Shaping a minibinder for a Pr6Pr family membrane protein

The starting design is a 92-residue minibinder that sits against a Pr6Pr family membrane protein from Streptomyces, meeting it with strands and loops. All structures and binding effects here are computed, not measured.

Target sequence: MAKRAFVGGYRWVFGLLDLAILGESVSLALQQGKTVADQVSYFTFLSNLLATVVLLAGAWPWTGRDSRIYDLLRVAATTYMVITGIVYNLLLSHTLLGMSARVNTVHHRIMPVVMVLDRLIDPVKQRPTRRARLLVPLLPLLYVVYTEVRGLAVNWYPYYFLDPRPHGYGRVALYVGAMIVSGALYKLGTTFVGRAVARRRRGRADRPGRPPGHDGDQ

Starting binder sequence: GIKTETHKLNLTQAIKVITKYDEGKKKYRVEVEVYDIDLKTGEETLLSKKVREVPKSDPPVEVLVTVYVDGQPLQLLIMAFKDGAQVYFLDQ

The two are predicted to dock like this:
């Protein structure tokens, strides 16, 4: 009961915060002379939009929280937020804190941490099918394809490391390859932590007065 | 010729990236200028300027330029190729 209230509380707070910051990001883009289409083409925007939807849907006990689809969306949202945080800190963090500081901090730093902590506090209970899980890493690759195709049509790219015009597609492929490796390391890390947590739970489940351990895999 | 790209940061601040190819030196001259914009009059006041000279090359040369807006650093990645520059703000 106290855990449900706490989880609902932080999901409500951060979901509404992120929603407001998404709105602010569009307002800033329009002030800067960008189109809405350009602003929504950032991976950062799309990943935060998914995170907002997932947090708000899971903020109340009677909305969307008990399905394999919802659990898949939570996994996807967390994965994409981690990619966003890694890419920002490795490739984009040379930046002015005062100019876009609120949007930048929330979307690139706070929300990745929130989504990781959300997965740790309320672990996914209904695992998606193997085929559904393969969609999680596929969608960022489809985003790259979308970005390259749109860039040919409108002569604009959201990120310098996805822009093939100065240095060719070979350099873009190197950056995308580095991002794939980073995502694989994140996935490996979460698997290791999950196995360690499962081992600790089995050790505790063998104590008198607890039902047999049902959370362990080894 | 001269190519000017204006990038509004907000209602009162803008950055202009001015690219000119110097035939005598066979280099691009890239100027990054920070402006303040008066909301009432629309008058633009130059706050600071940085200049970089970049050789015409294939592949293009990448240039990091740091300018200051209200005392805060802003880094721009400028790629100078064939007919001008492409500017990226490193905060998106």
């Amino acid at each position: 009961m106290a855990k449900r209230a706490f989880v609902g509380g932080y999901r409500w707070v951060f979901g509404l915060l992120d929603l407001a910051i998404l709105g602010e990001s569009v307002s800033l883009a329009l002030q800067q002379g960008k189109t809405v289409a350009d602003q929504v083409s950032y991976f950062t925007f799309l990943s935060n939009l998914l995170a907002t939807v997932v947090l708000l849907a899971g903020a109340w006990p009677w909305t969307g929280r008990d399905s394999r689809i919802y659990d898949l969306l939570r996994v996807a949202a967390t994965t994409y937020m981690v990619i966003t945080g890694i890419v920002y800190n490795l490739l984009l963090s040379h930046t002015l804190l005062g100019m876009s500081a609120r949007v930048n901090t929330v979307h690139h730093r706070i929300m990745p941490v929130v989504m990781v902590l959300d997965r740790l506090i309320d672990p996914v209970k209904q695992r998606p099918t193997r085929r559904a899980r393969l969609l999680v890493p596929l969608l960022p690759l489809l985003y790259v394809v979308y970005t390259e195709v749109r860039g040919l049509a409108v002569n604009w790219y959201p990120y310098y490391f996805l822009d093939p015009r100065p240095h060719g597609y070979g350099r873009v492929a190197l950056y995308v390859g580095a991002m794939i490796v980073s995502g694989a390391l994140y996935k490996l890390g979460t698997t290791f932590v999950g196995r360690a947590v499962a081992r600790r739970r089995r050790g505790r489940a063998d104590r008198p007065g607890r039902p047999p351990g049902h959370d362990g895999d080894q | 010729g001269i190519k000017t790209e204006t990038h509004k940061l907000n209602l009162t601040q803008a950055i202009k990236v001015i690219t000119k190819y110097d035939e005598g030196k066979k280099k691009y001259r890239v100027e990054v200028e920070v402006y303040d914009i008066d909301l009432k009059t629309g008058e633009e006041t130059l706050l600071s300027k940085k200049v970089r000279e970049v050789p015409k090359s294939d592949p293009p040369v990448e240039v990091l330029v740091t300018v200051y807006v209200d005392g805060q650093p802003l880094q721009l990645l400028i790629m100078a190729f064939k007919d001008g520059a492409q500017v990226y703000f490193l905060d998106q």

The binder's L77, M79, F81 and Y88, on strands 6 and 7, lie against the target stretch from Y159 to P166, with its P59 and P60 nearby. Binder K8 and L9 meet target Q32, while the binder's tail reaches target Y42, T44, S100 and H108. Each design makes one replacement in the current lead, the best binder so far, and is compared with it.

What does K8H do to affinity for the target?

Prediction: It lowers it, and the starting design remains the lead. Binder K8, on strand 1, packs against target Q32. With histidine, no reliable binding arrangement emerges. The shorter, stiffer side chain may be unable to follow lysine's path along the target.

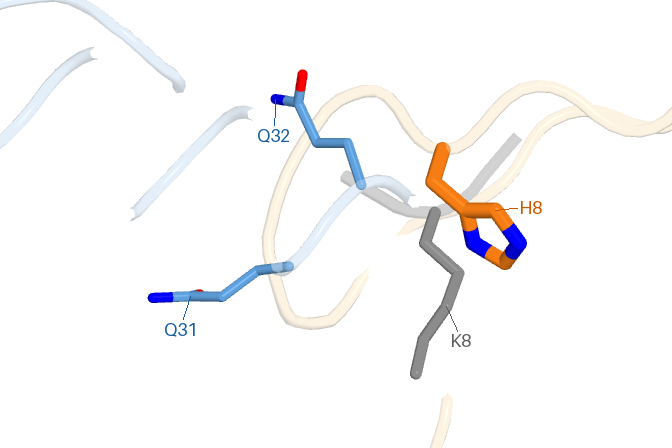
K8H overlaid on the lead's pose near target Q31 and Q32, with the old side chain gray, the new one orange and target residues blue. Throughout, dashed lines are the polar contacts of just the one model drawn; the text follows the consensus of the predictions, so the two can differ.

In which direction does L11D push binding?

Prediction: Upward, and this design becomes the current lead. The binder's loop residue L11 only grazes target Q31, and aspartate makes no lasting contact. Elsewhere, binder P59 gains packing on target P166, binder F89 meets target K34, and binder Q86 hydrogen-bonds to the backbone of target Y157, although binder E62 loses its salt bridge to target R171. Any benefit seems indirect, perhaps because a polar residue suits this little-used spot.

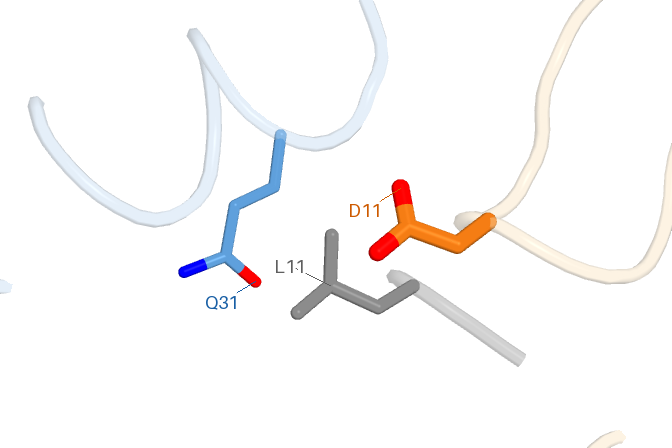
L11D beside target Q31.

Could M79W strengthen the binder's hold on the target?

Prediction: No, it likely weakens it, so methionine stays. Binder M79, on strand 6, rests against target Y160 and P166. Tryptophan keeps these partners and adds target D163, but binder Y88 loses packing on target P158, and binder F89 on target K34. The bulky ring may disturb how the neighboring strand sits.

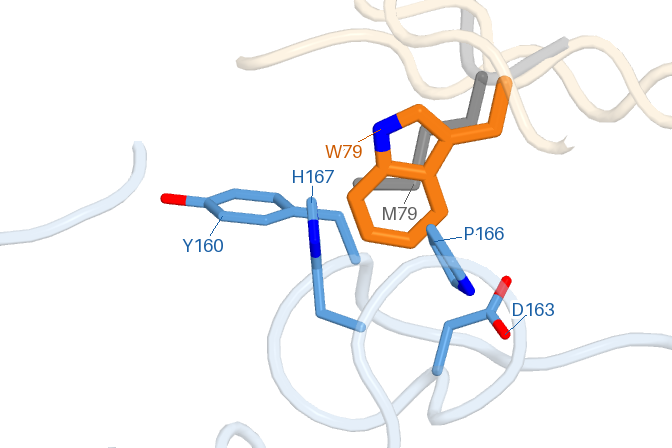
M79W among target Y160, D163, P166 and H167.

What does L77P do to affinity?

Prediction: It lowers it sharply, and the replacement is dropped. Binder L77, also on strand 6, packs against the ring of target Y160. With proline, the binder has no dependable placement. Proline lacks both leucine's reach and a backbone NH, so it probably compromises the strand as well as the contact.

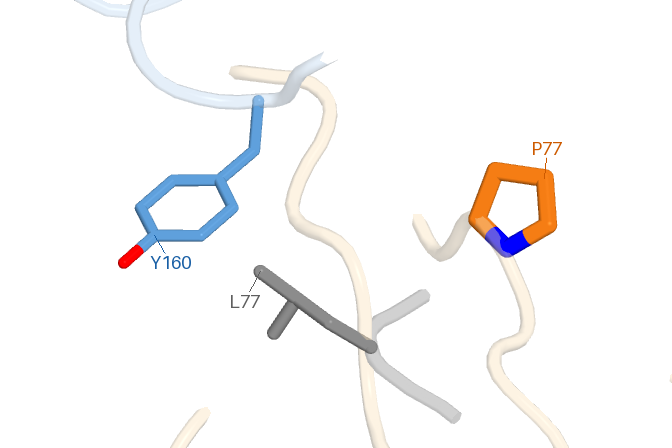
L77P overlaid on the lead's pose beside target Y160.

Which way does Q86Y move binding?

Prediction: Steeply downward, so glutamine stays. On strand 7, binder Q86 packs against target W156 and hydrogen-bonds to target R165 and the backbone of target Y157. The tyrosine design finds no convincing fit. A slim amide can donate and accept hydrogen bonds in a small space, which a large ring probably cannot reproduce.

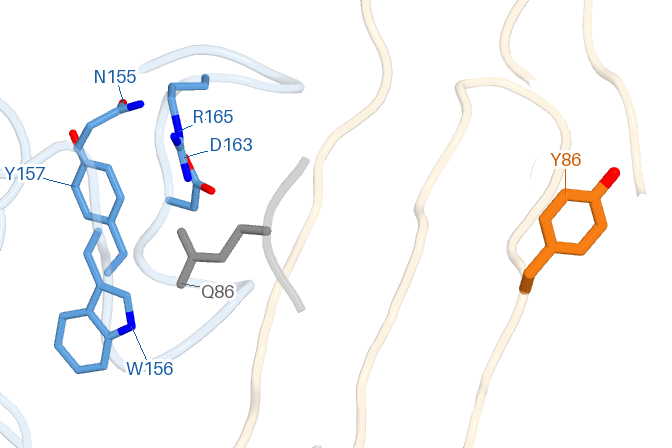
Q86Y overlaid on the lead's pose near target W156, Y157 and R165.

Could P73D boost binding?

Prediction: No, it likely reduces it greatly, and the lead is unchanged. Binder P73, on strand 6, touches target L97. With aspartate, the modelled complex becomes uncertain. Placing a charge beside leucine and freeing a backbone that proline restrains could both contribute.

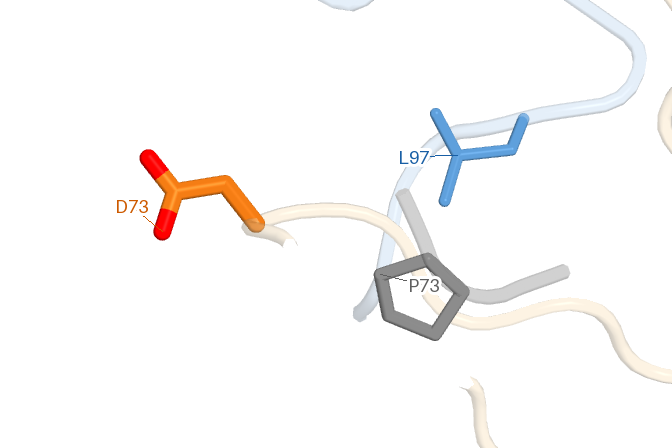
P73D overlaid on the lead's pose beside target L97.

What does M79V do to affinity?

Prediction: It cuts it heavily, and methionine is kept. Binder M79 spans target Y160 and P166, whereas valine yields no trustworthy arrangement. Valine may be too short to bridge these rings. Since tryptophan also fares worse, being hydrophobic appears insufficient here.

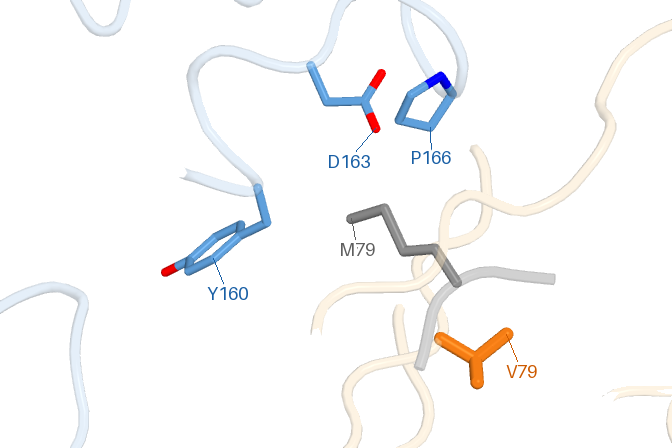
M79V overlaid on the lead's pose near target Y160, D163 and P166.

In which direction does P59M push binding?

Prediction: Far downward, so proline stays. The binder's loop residue P59 nestles against target P166 and H167. With methionine, the binder cannot be placed with confidence. Proline's rigidity may hold the loop in a shape that a flexible side chain fails to support.

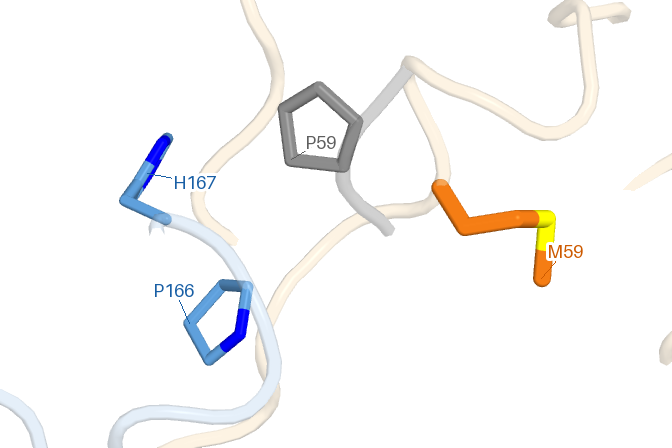
P59M overlaid on the lead's pose beside target P166 and H167.

Could D91N tighten binding?

Prediction: No, binding likely stays about level, and aspartate is retained. In the binder's tail, D91 touches target G98 and hydrogen-bonds to the backbone of target M99. Asparagine instead packs against target S93 and T95. Binder P60 and E62 gain packing while binder P59, F89 and Q92 lose some. The exchanges may balance, and the negative charge seems dispensable.

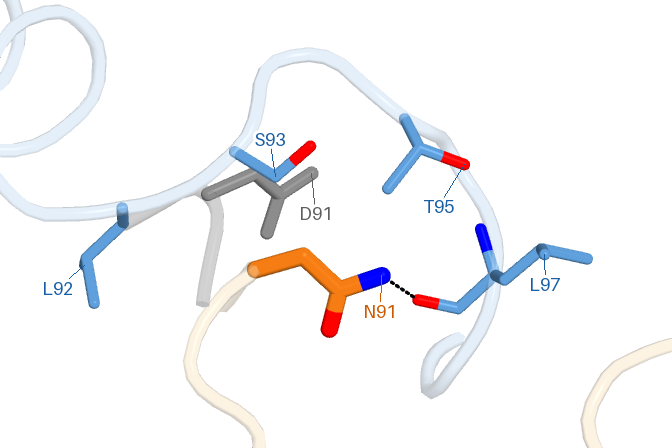
D91N near target S93 and T95, with the earlier binder overlaid on the new pose.

What does D91K do to affinity?

Prediction: It lowers it, and the lead stands. Lysine trades aspartate's contacts with target G98 and M99 for packing on target S93 and a hydrogen bond to the backbone of target N89. The whole binder shifts. Despite some new contacts, binder P59 and P60 leave target P166, and binder L77 leaves target Y160. Since asparagine is tolerated, lysine's length or positive charge is a likelier cause than the missing acid.

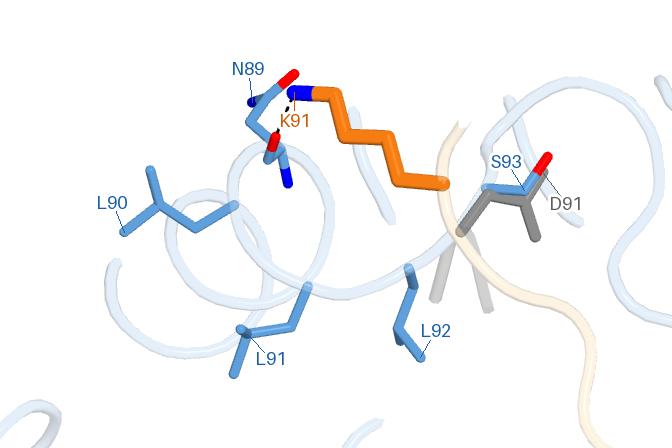
D91K near target N89 and S93, with the earlier binder overlaid on the new pose.

Which way does Q92L move binding?

Prediction: Downward, so glutamine is kept. Binder Q92, the terminal residue, packs on target Y42 and hydrogen-bonds through its backbone to target T44 and H108. Leucine loses these contacts and merely brushes the target's L92. Binder P59 and F89 also lose packing. Glutamine's polar side chain may help seat the chain end where its backbone can bond.

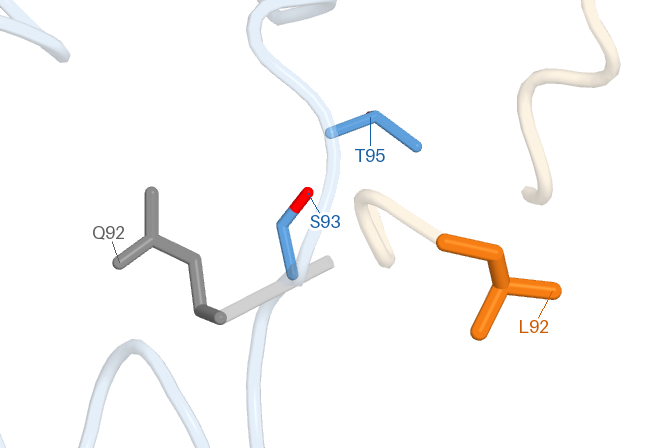
Q92L near target S93 and T95, with the earlier binder overlaid on the new pose.

Could Q72S improve the binder's grip?

Prediction: No, it likely weakens it severely, and the replacement is discarded. Binder Q72, on strand 6, makes only glancing contact with target L97, yet serine leaves no credible docking arrangement. So faint a contact does not explain so large a loss.

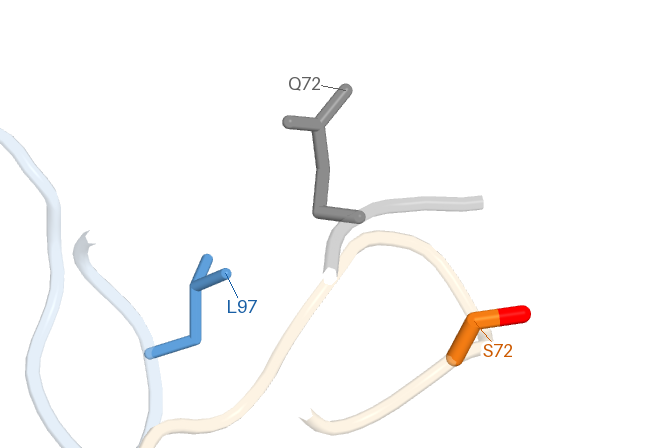
Q72S overlaid on the lead's pose beside target L97.

What does P60A do to affinity?

Prediction: It raises it greatly, and this design becomes the current lead, keeping L11D. Binder P60 packs on target P166, while alanine touches both P166 and H167. Binder D58 gains a hydrogen bond to target H167, and binder Q72 now meets target G98 and M99, though binder P59 leaves target P166. Removing the second of two consecutive prolines may let the loop settle more favorably.

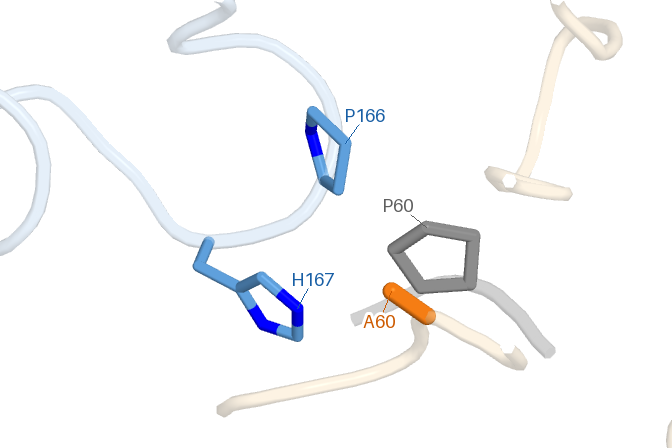
P60A beside target P166 and H167.

In which direction does L9F push binding?

Prediction: Upward, and L9F joins L11D and P60A in the current lead. By this stage, binder L9 on strand 1 only skims target Q31 and Q32. Phenylalanine packs against Q32, and its backbone hydrogen-bonds to that of target G33. Binder H7 also bonds to the backbone of target Q32, and binder L74 packs against that residue. The broad ring plausibly steadies the strand against this helix end.

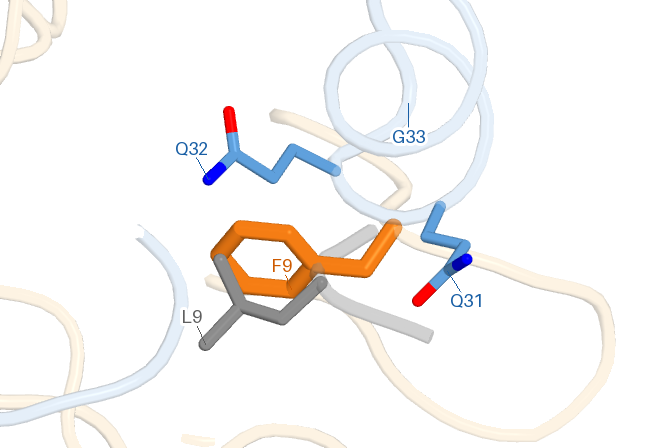
L9F beside target Q31, Q32 and G33.

Could D58E boost binding?

Prediction: No, it likely reduces it, so aspartate stays. The binder's loop residue D58 hydrogen-bonds to target H167 and forms a salt bridge with target R171. Glutamate keeps only the salt bridge, and binder H7 and F9 lose their contacts at target Q32 and G33. With charge unchanged, the extra length probably spoils the geometry.

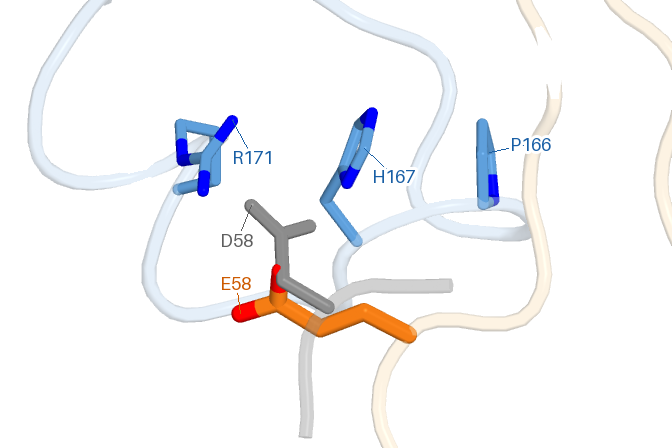
D58E near target P166, H167 and R171.

What does Y88H do to affinity?

Prediction: It lowers it, and tyrosine is retained. Binder Y88, on strand 7, packs against target Y159, Y160 and D163 and hydrogen-bonds to D163. Histidine keeps that bond, adds one to the backbone of target Y160, and packs on target Y157 and Y160. It loses packing on Y159 and D163, suggesting that tyrosine's larger surface matters more than added hydrogen bonding.

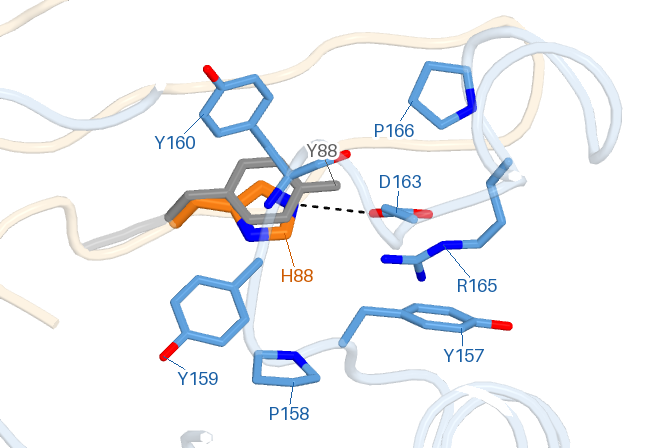
Y88H among target Y157, Y159, Y160 and D163.

Which way does D91N move binding in the current lead?

Prediction: Hardly anywhere, so aspartate stays. Binder D91 now hydrogen-bonds to target Q32 and S100 and packs against S100. Asparagine keeps just the bond to S100. As before, either short polar side chain seems adequate.

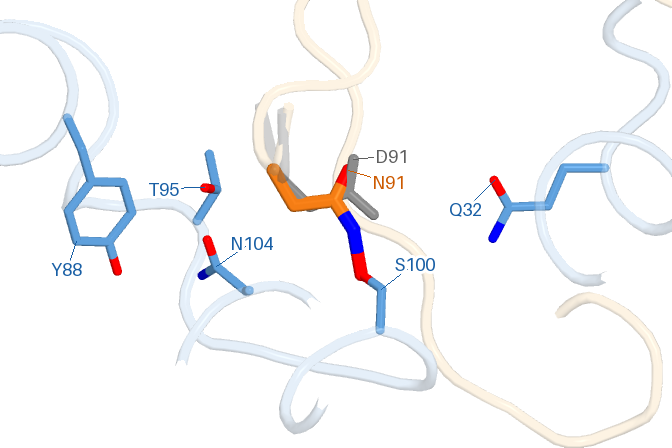
D91N near target Q32 and S100.

Could M79L strengthen binding?

Prediction: No, it likely weakens it greatly, and methionine stays. Binder M79 touches target Y160 and P166, but leucine holds only P166. Given that tryptophan and valine also lose ground, this site appears to need a long, flexible, unbranched side chain.

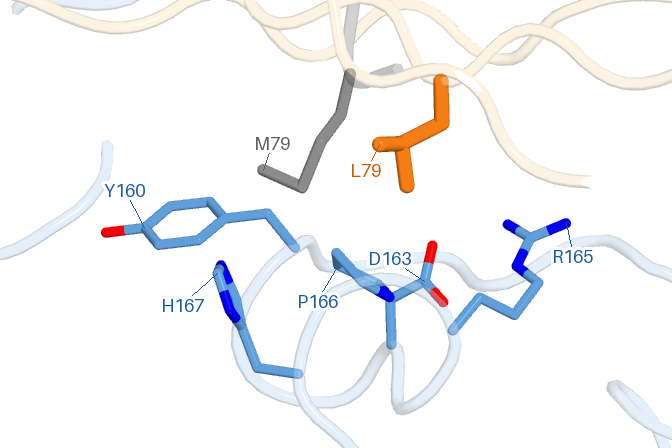
M79L near target Y160 and P166.

The best design overall carries L9F, L11D and P60A. It is predicted to bind far better than the starting design, with a confidently modelled interface.

Final binder sequence: GIKTETHKFNDTQAIKVITKYDEGKKKYRVEVEVYDIDLKTGEETLLSKKVREVPKSDPAVEVLVTVYVDGQPLQLLIMAFKDGAQVYFLDQ

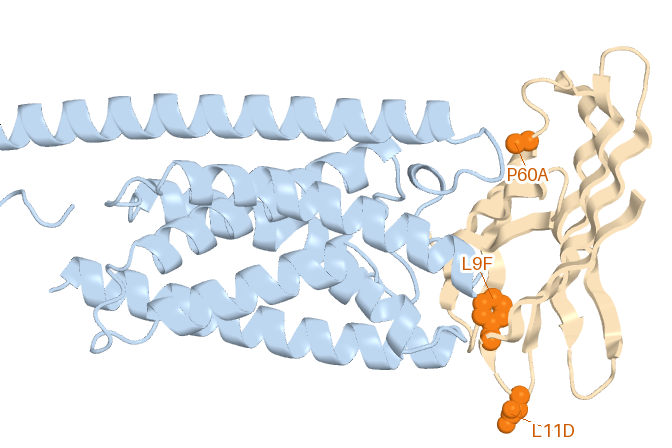
The whole final complex, with the target pale blue, the binder pale orange and the side chains that differ from the start as orange spheres.

The predictions favor a binder that closely fits the target stretch from W156 to R171. Around target Y160 and P166, they prefer leucine at binder position 77, slender methionine at 79 and tyrosine at 88, with a glutamine amide at 86 bonding to target Y157 and R165. In the neighboring binder loop, they favor short, acidic D58 facing target H167 and R171, followed by rigid P59 and small A60.

Elsewhere, the predictions favor an aromatic ring at binder position 9 against target Q32, lysine over histidine at 8, and aspartate over leucine at 11. Binder Q72 and P73 are worth preserving beside the target loop around M99. In the binder's tail, aspartate or asparagine suits 91, and glutamine suits 92.

The replacements to avoid, according to these predictions, are bulky or branched residues at binder position 79, proline at 77, tyrosine at 86, a longer acid at 58, lysine at 91 and leucine at 92. A new local contact is no guarantee of better predicted binding, especially when contacts elsewhere are lost.